# A nanobody against the sigma factor SigE

The target is SigE, an ECF RNA polymerase sigma factor from the bacterial candidate phyla. The site is a largely helical surface that mixes acidic, basic and hydrophobic side chains. The binder is a nanobody (VHH) of 122 residues.

Target sequence: MEEKQLVKLAKGGDRRAFEALVSSCAKEIYNLALRLCGDRHKAQDIAQDAFVNAYKSIASFREDSPFSAWVRRIAVNAWKNTVRYEIRRFFTKHDSLDDNYESDDGEIKKQYASSDPPADKVLEDRQKNDSIYAVLALLNPDAREMIVLRDMEEKSYEEIAAMTGLNEGTVKSRIARAREAFKQKFIKMQGEKNES

Starting binder: QVQLVESGGGSVQAGGSLRLSCAASGSSFRIIVSGWYRQAPGKQRELVAAILSTGFILYADFVKGRFTISRDNAKNTVYLQMNSLKPEDTAVYYCKADLASPRSYRDIKDYWGQGTQVTVSS

Folding the sequences together gives this model.
Amino acid sequence: MEEKQLVKLAKGGDRRAFEALVSSCAKEIYNLALRLCGDRHKAQDIAQDAFVNAYKSIASFREDSPFSAWVRRIAVNAWKNTVRYEIRRFFTKHDSLDDNYESDDGEIKKQYASSDPPADKVLEDRQKNDSIYAVLALLNPDAREMIVLRDMEEKSYEEIAAMTGLNEGTVKSRIARAREAFKQKFIKMQGEKNES
Amino acid sequence: QVQLVESGGGSVQAGGSLRLSCAASGSSFRIIVSGWYRQAPGKQRELVAAILSTGFILYADFVKGRFTISRDNAKNTVYLQMNSLKPEDTAVYYCKADLASPRSYRDIKDYWGQGTQVTVSS
């Protein structure tokens, strides 16, 4: 059954049509969440939240993009909201990190190594380099989003603009800044690994 | 009952290193955020570093690359490697963790350790 027909049925309240839409992109959304979070359990939570929100919002889906692209936007927003919530909950008053935090190099690699793999799935086999994920964990959320979408998901600037609601010029400049931030963190981490 | 137990504090000369550990013990929970605060005499408690469930690591500005936070989820332990220590780093260091029940990540309670003294002499 074609995606357009499934969307029409889902907007009319057909839960089986919506479940078919979810099945068609569930691995893609989970992989995006995993690249954003770096933790399998949190990625499952984010992906689940994204589909719950998509179900609630399907009537507002404009269908000017594929269903999976629309859900990706929802997943990124859910992830960003979770990051903000965790920061607000953990920090006490007068912490200097509220609006200007910056992550430094650390043993983030242990976070990736301690994540439980899916049972018989091979999504974990497609993650490339633990050093890349370690650097991603040090980037602010907006920079990490840009690196993940552009350099790992290989979305075009136009696709990213549509997903984020930014104009293409802003997307280009944010990607350039995110790549520079990534490069600086990566170089710093590689220098620390090569210490004697 | 959930308890956070810090270890690894002590006295060191300026320029030296210490590694703090904080082990979370108790029944089932999920670690949502964990990290370190410090409090010097006469000062308010301040954030040093935190690890979020979303994979982010945050450091206070004064850390300036000298400290490294890490976590071993299998052991429910968070670490703070402190290098290039300065007399200004002298404080009681407190582990903090936001823990959720396995059934609901929105049922979150925060826990504090008893604190461990770090003293850095000239």

Residues are numbered sequentially along each chain, not by an antibody scheme. All structures, and all judgments of whether a mutation helps, hurts or preserves binding, are computed rather than measured.

In the starting model, the binder's CDR2 lies against the target helix bearing Trp79, Val83, Glu86 and Ile87, and reaches across to target Ala137 and Leu138. Framework and CDR residues gather around target Phe90 and Phe91. CDR1 and CDR3 both meet target Asp45, and CDR3 also contacts target Asp49 and Arg89. Each round mutates the best design so far and is compared with it.

## CDR2 and the edge of CDR1

In round 1, the T54F/F56R variant is predicted to reduce affinity. In CDR2, binder Thr54 rests against target Trp79 and Val83, and binder Phe56 against target Leu139, Asn140 and Pro141. The variant cannot be placed reliably, so its contacts are unknown. A ring may be too bulky at 54, or a charge unwelcome at 56.

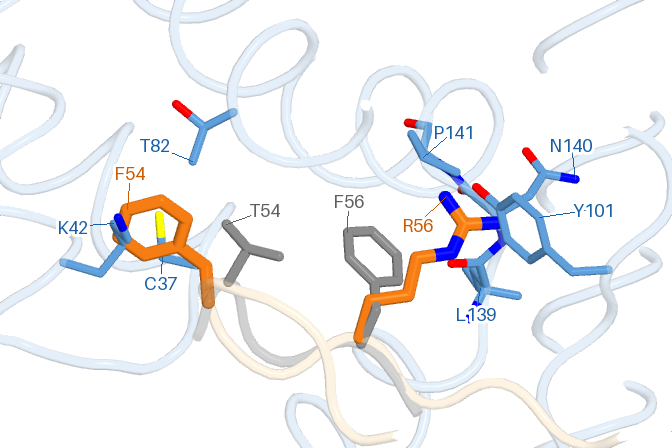
T54F/F56R laid onto the earlier pose near target Cys37, Thr82, Leu139 and Pro141, with old side chains gray, new ones orange and target residues blue. Dashes in these pictures mark polar contacts in a single prediction; the text goes by what most predictions agree on, which may be fewer bonds.

Round 2 tests R30Y/I57S, and the calculation suggests poorer binding. Binder Arg30, in CDR1, forms a salt bridge with target Asp45. Binder Ile57, in CDR2, touches target Leu138 and makes a backbone-to-backbone hydrogen bond with target Ala137. No dependable model of the mutant complex emerges. Tyrosine gives up the charge and serine most of the hydrophobic surface, and either loss could matter.

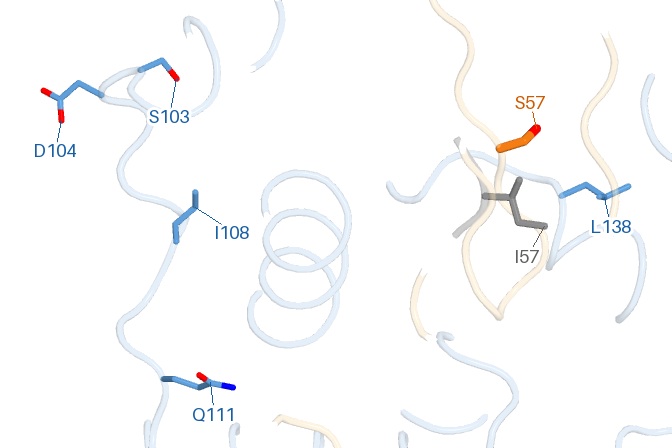
I57S, with target Ile108, Gln111 and Leu138.

Introducing T54Y/L58W in round 3 is expected to lower binding. Binder Leu58, also in CDR2, sits among target Ile87, Phe91, Leu97 and Tyr101. Both mutations put large rings where smaller side chains already meet the target. Crowding is a plausible explanation, though the variant's placement is too uncertain to show it. The starting design stays in place.

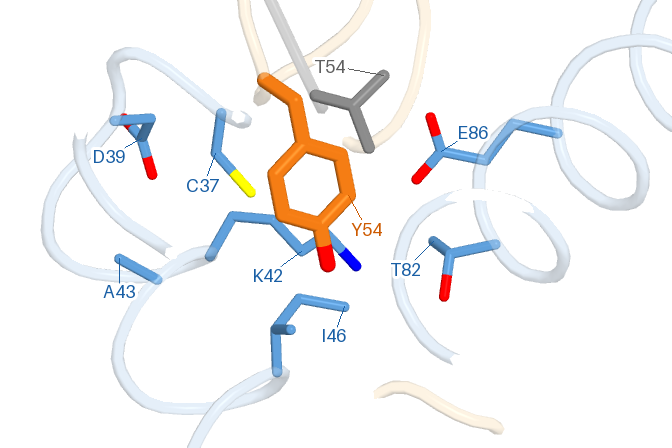
T54Y laid onto the earlier pose, with target Cys37, Lys42, Thr82 and Glu86.

## CDR3 and the charged residues it faces

In round 4, the Y105R/K109R change increases the binder's predicted affinity. Binder Tyr105 lies against target Asp45 and hydrogen-bonds to target Asp49. Arginine keeps the contact with Asp45 and forms salt bridges to both aspartates, as the binder settles into a somewhat different position. Binder residue 109 only grazes target Arg89, whether lysine or arginine. Charge pairing at 105 is therefore the likelier explanation, though this round cannot separate the mutations. Both are carried forward.

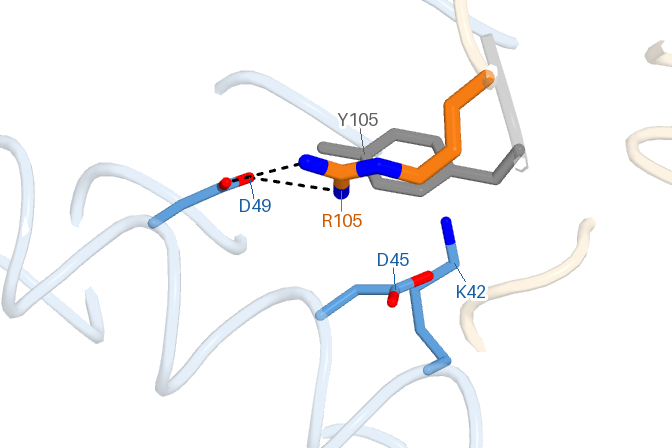
Y105R, with target Lys42, Asp45 and Asp49.

The D98T/D110S variant of round 5 is predicted to reduce affinity sharply. Binder Asp98 forms a salt bridge with target Arg89 and also touches target Phe90, while binder Asp110 lies at the fringe of Arg89. The variant has no trustworthy bound arrangement. Removing both carboxylates may leave that arginine without an acidic partner.

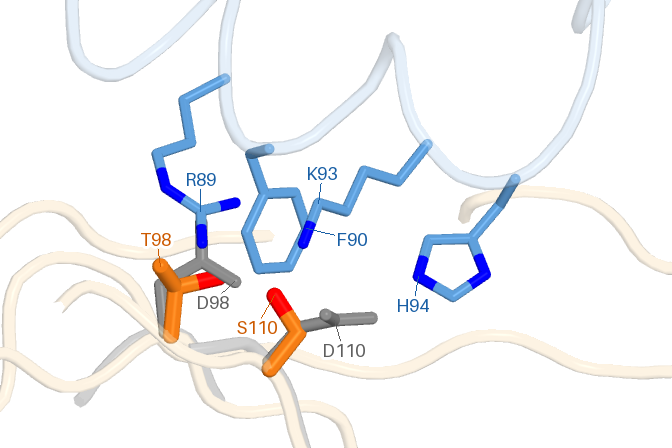
D98T/D110S laid onto the earlier pose, with target Arg89, Phe90, Lys93 and His94.

For D98T/R105Y in round 6, modelling suggests much poorer binding. The pair removes the charges that link binder Asp98 to target Arg89 and binder Arg105 to target Asp45 and Asp49. Again the complex cannot be modelled with confidence, and the share owed to each mutation is unclear.

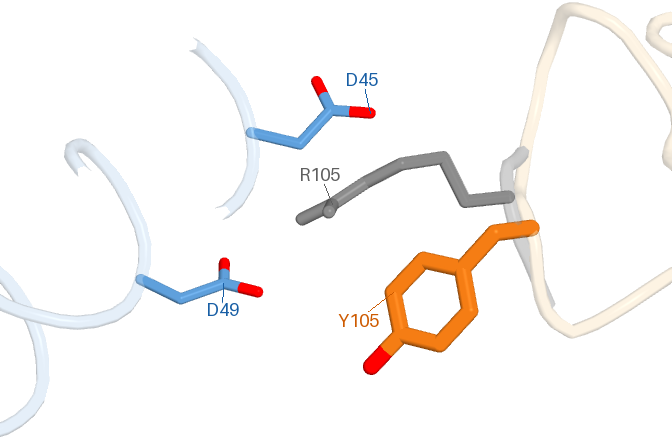
R105Y laid onto the earlier pose, with target Asp45 and Asp49.

## The CDR2 turn and the surface around Phe90

Introducing F56V/D98N in round 7 is expected to raise binding. Binder Phe56, which now touches target Val83 and Pro141, becomes a valine that keeps only the Val83 contact. Binder Asn98 gives up the salt bridge and just brushes target Arg89 and Phe90. However, binder Asp110 now pairs with Arg89, and framework Leu47 gains contact with target Leu97.

The arginine thus still has an acidic partner, which fits the reading of round 5. Neither mutation can be credited alone, and both join the best design so far.

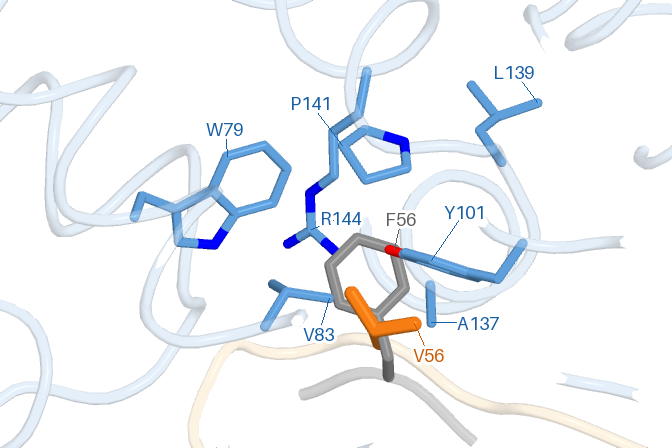
F56V, with target Trp79, Val83, Pro141 and Arg144.

In round 8, the S34D/G55S change greatly decreases predicted affinity. Binder Ser34, in CDR1, hardly reaches target Phe90, whereas aspartate presses against it. Binder Ser55 keeps the glycine's backbone hydrogen bond to target Arg144 and adds one to the backbone of target Cys37.

The binder moves, and despite fresh contacts from its Arg30, Leu52 and Thr54, its Ile32 and Val33 come away from target Glu86, and Val33 from Phe90 too. A carboxylate against an aromatic ring may be costly, or the turn may need glycine's flexibility.

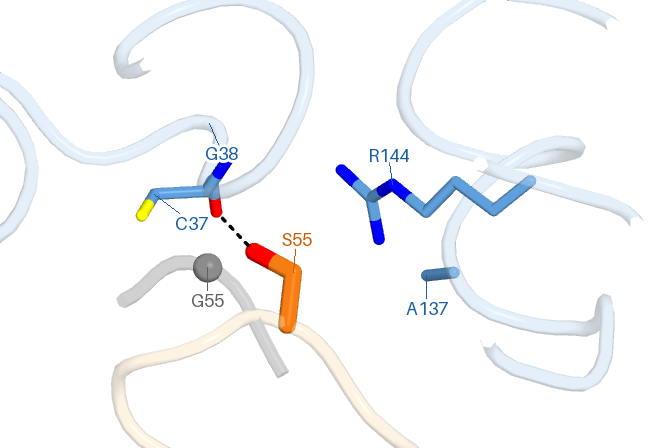
G55S, with target Cys37, Gly38, Ala137 and Arg144.

Round 9's G55E/I57W variant is computed to bind far more weakly. Binder Glu55 loses the hydrogen bond to target Arg144 and lies against target Gly38, near the negative charge of target Asp39. Binder Trp57 touches target Pro118 and Ala137, but loses both the backbone pairing with Ala137 and the contact with Leu138.

In the altered pose, the backbone of binder Thr54 bonds to Arg144 instead of target Trp79, and binder Leu47 leaves target Leu97. Charge repulsion and the broken backbone pairing could each contribute.

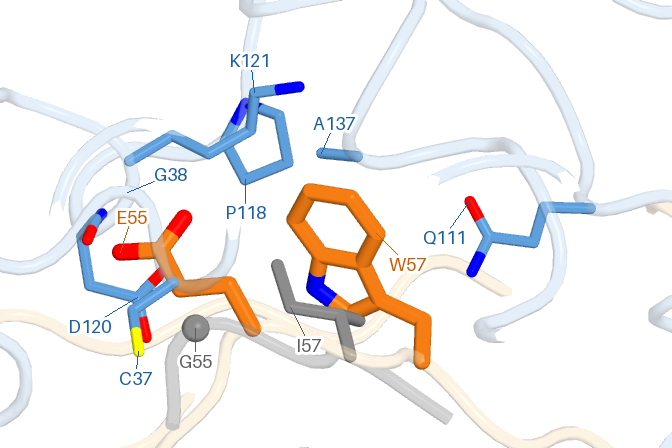
G55E/I57W, with target Cys37, Gly38, Pro118 and Ala137.

Round 10 tests L52K alone, and the prediction is much poorer binding. Binder Leu52 nestles against target Val83, Glu86 and Ile87, and with lysine there no convincing complex is found. The nearby glutamate might seem to invite a positive charge, but the valine and isoleucine probably make this a place for a hydrophobic side chain.

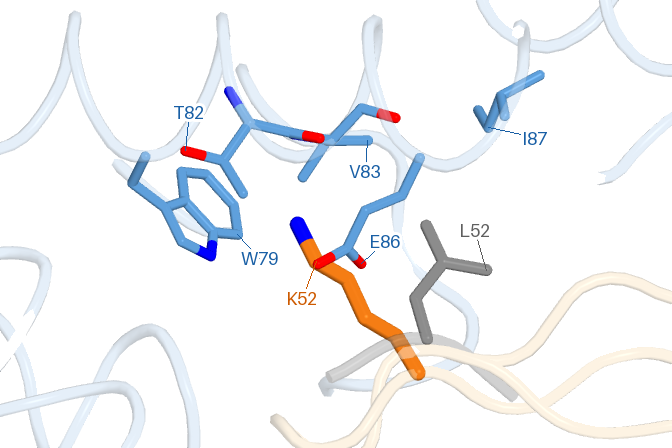
L52K laid onto the earlier pose, with target Val83, Glu86 and Ile87.

Introducing T54N/I57P in round 11 is expected to lower binding steeply. Binder Thr54 fits against target Trp79, Thr82 and Val83, with a backbone hydrogen bond to Trp79, and asparagine is larger and more polar. Proline at 57 has no amide hydrogen and restricts the backbone that pairs with target Ala137. These explanations rest on chemistry, since the variant's pose is unresolved.

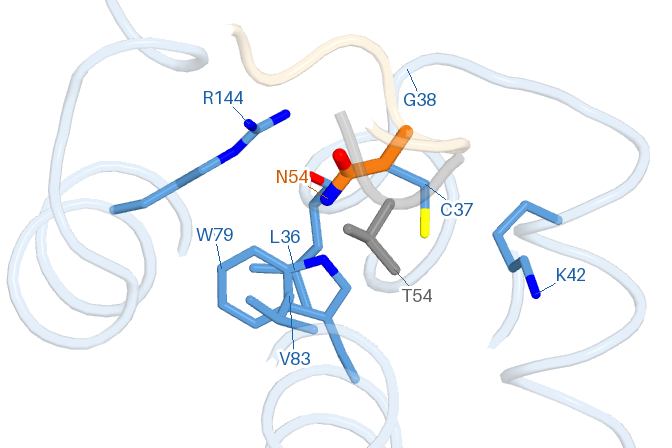
T54N laid onto the earlier pose, with target Cys37, Trp79, Val83 and Arg144.

In round 12, the single change T54A increases predicted affinity. Binder Ala54 no longer leans on target Trp79 but keeps its backbone hydrogen bond to it, still touches target Thr82 and Val83, and gains a backbone hydrogen bond to target Glu86. The binder repositions, and its Leu47 loses contact with target Leu97.

A smaller side chain seems to let the turn seat better against the helix. That agrees with the losses in rounds that placed phenylalanine, tyrosine or asparagine here, although each had a second mutation. Ala54 is kept.

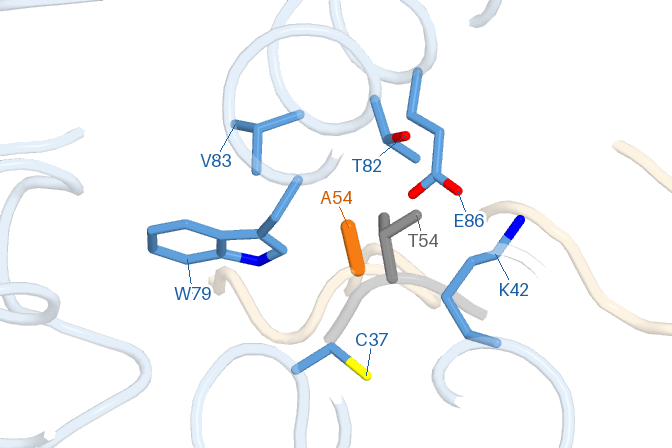
T54A, with target Trp79, Thr82, Val83 and Glu86.

## Across the CDRs, from Asp45 to Leu138

In round 13, the R105Y variant is predicted to reduce affinity severely. The salt bridges from binder Arg105 to target Asp45 and Asp49 disappear, and tyrosine finds no lasting contact in their place. This reversal isolates position 105, supporting the view that its positive charge drives the gain in round 4.

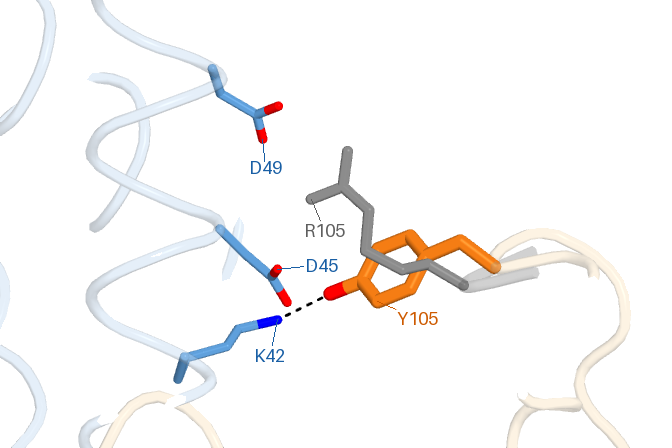
R105Y, with target Lys42, Asp45 and Asp49.

Modelling I57V/L58A in round 14 suggests poorer binding. Binder Val57 preserves the backbone pairing with target Ala137 but no longer reaches target Leu138. Binder Leu58 lies against target Ile87, Phe91 and Tyr112, and alanine holds none of those contacts. Both mutations shorten hydrophobic side chains, so lost packing is the likely cost.

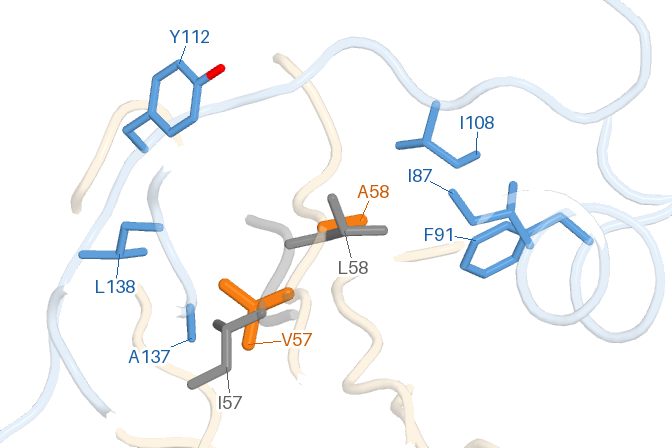
I57V/L58A, with target Ile87, Phe91, Tyr112, Ala137 and Leu138.

Introducing V33K/S53N in round 15 is expected to lower binding by a wide margin. Binder Val33 touches target Glu86 and Phe90, and lysine trades that packing for a salt bridge to Glu86. Binder Ser53 hydrogen-bonds to Glu86 through both backbone and side chain, while asparagine keeps only a side-chain bond and rests against the glutamate.

As the binder shifts, its Arg30 leaves target Asp45 for His41, its Ile32 loses target Glu86 and its Ala54 loses target Val83, although its Leu52 gains target Phe90. The new salt bridge apparently cannot repay the disturbance around it.

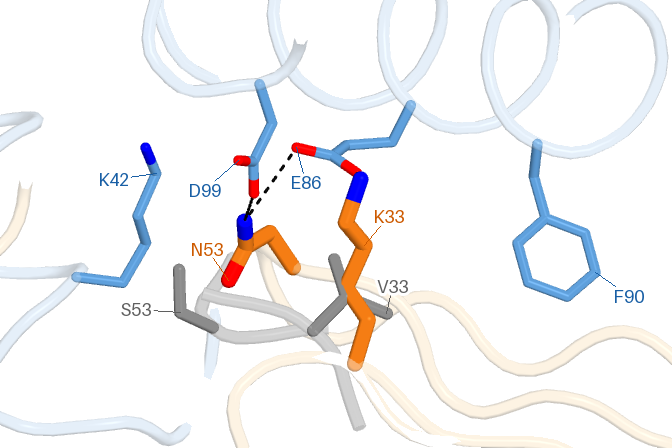
V33K/S53N, with target Lys42, Glu86 and Phe90.

In round 16, the R109W change leaves predicted affinity about the same. The pose adjusts, but binder Trp109 only skims target Arg89, as the arginine does. Tolerance of such different chemistry suggests that this position contributes little. The best design so far retains Arg109.

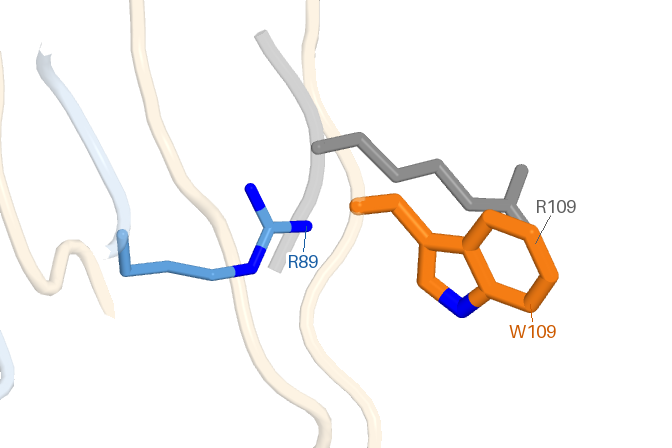
R109W, with target Arg89.

The G35V/I57V variant of round 17 is predicted to weaken binding greatly. Binder Gly35, in CDR1, scarcely meets target Phe90, and valine fills in against the ring. This time binder Val57 loses the backbone pairing with target Ala137 as well as the Leu138 contact.

The binder is displaced: its Tyr37 comes off Phe90, its Ile32 comes off target Glu86, and its Arg30 again exchanges target Asp45 for His41. Since Val57 keeps its backbone pairing in round 14, added bulk at 35 may be what pushes the binder out of place.

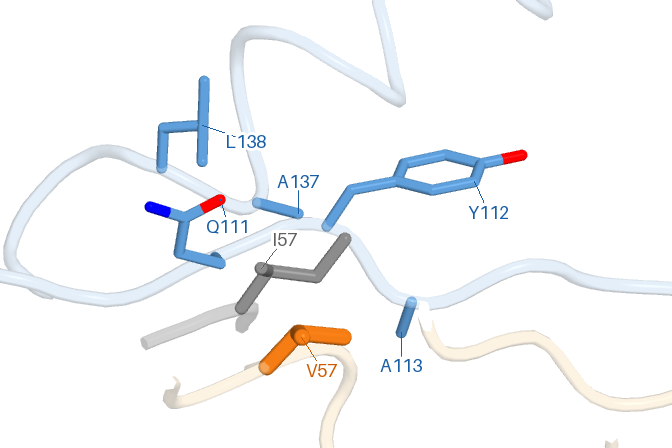
I57V, with target Tyr112, Ala137 and Leu138.

For A54T/R105Y in round 18, the calculation suggests much poorer binding. Binder Thr54 regains its packing against target Trp79 and hydrogen-bonds to target Glu86, but without alanine's backbone bond to that residue. Binder Tyr105 again has no stable partner. The pose changes and binder Ser53 picks up target Lys42. R105Y alone is enough for a large predicted loss, so this round says little more about position 54.

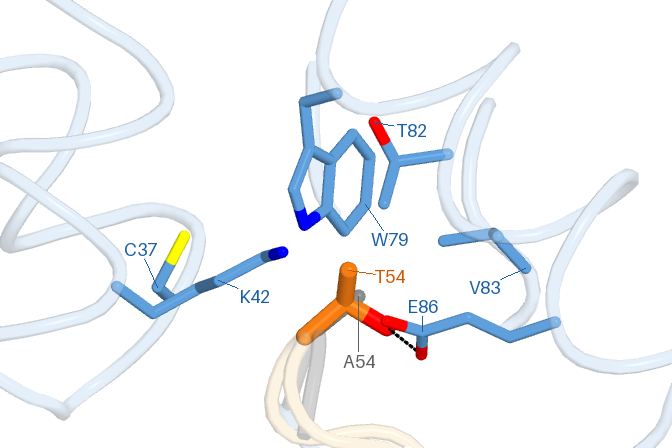
A54T, with target Trp79, Thr82, Val83 and Glu86.

## The resulting design

The best design overall comes from round 12 and carries T54A/F56V/D98N/Y105R/K109R. It is predicted to bind far better than the starting nanobody, and its interface is modelled with confidence.

Final binder: QVQLVESGGGSVQAGGSLRLSCAASGSSFRIIVSGWYRQAPGKQRELVAAILSAGVILYADFVKGRFTISRDNAKNTVYLQMNSLKPEDTAVYYCKANLASPRSRRDIRDYWGQGTQVTVSS

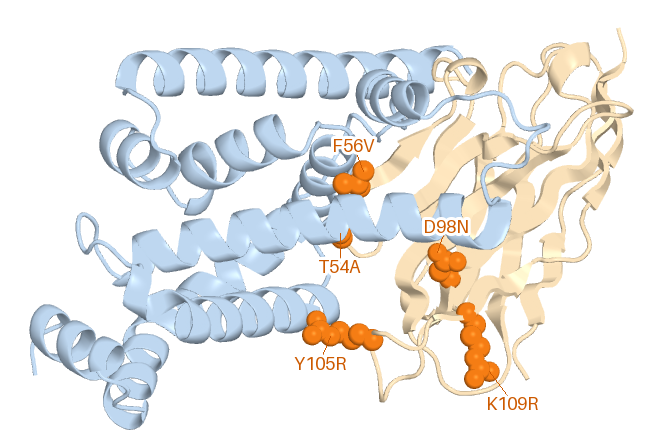
The whole final complex, with the target pale blue, the binder pale orange and the side chains that differ from the start as orange spheres.

## What this target wants from a binder

The predictions favor arginine at binder position 105, facing target Asp45 and Asp49, with binder Arg30 also paired to Asp45. They appear to favor an acidic partner for target Arg89, which binder Asp110 supplies when 98 is asparagine. Position 109 looks permissive.

In CDR2, they favor a compact turn within hydrophobic packing. Binder Ser53, Ala54 and Gly55 make backbone hydrogen bonds to target Trp79, Glu86 and Arg144. Binder Leu52, Val56 and Leu58 cover target Val83, Ile87, Phe91 and Tyr112, while binder Ile57 pairs with the backbone of target Ala137 and reaches Leu138. Target Phe90 is held by binder Val33, Tyr37, Ala50, Lys96 and Asn98, and the better designs keep small residues beside it at 34 and 35.

The clearest things to avoid are lysine at 52 and tyrosine at 105, and alanine is preferred to threonine at 54. Paired mutations also argue, less directly, against bulk at 35, 54 and 55, new charges at 33, 34 and 55, and either shrinking or enlarging 57 and 58. Several variants gain a local contact while losing others across the interface, so the predictions favor mutations that leave the surrounding fit intact.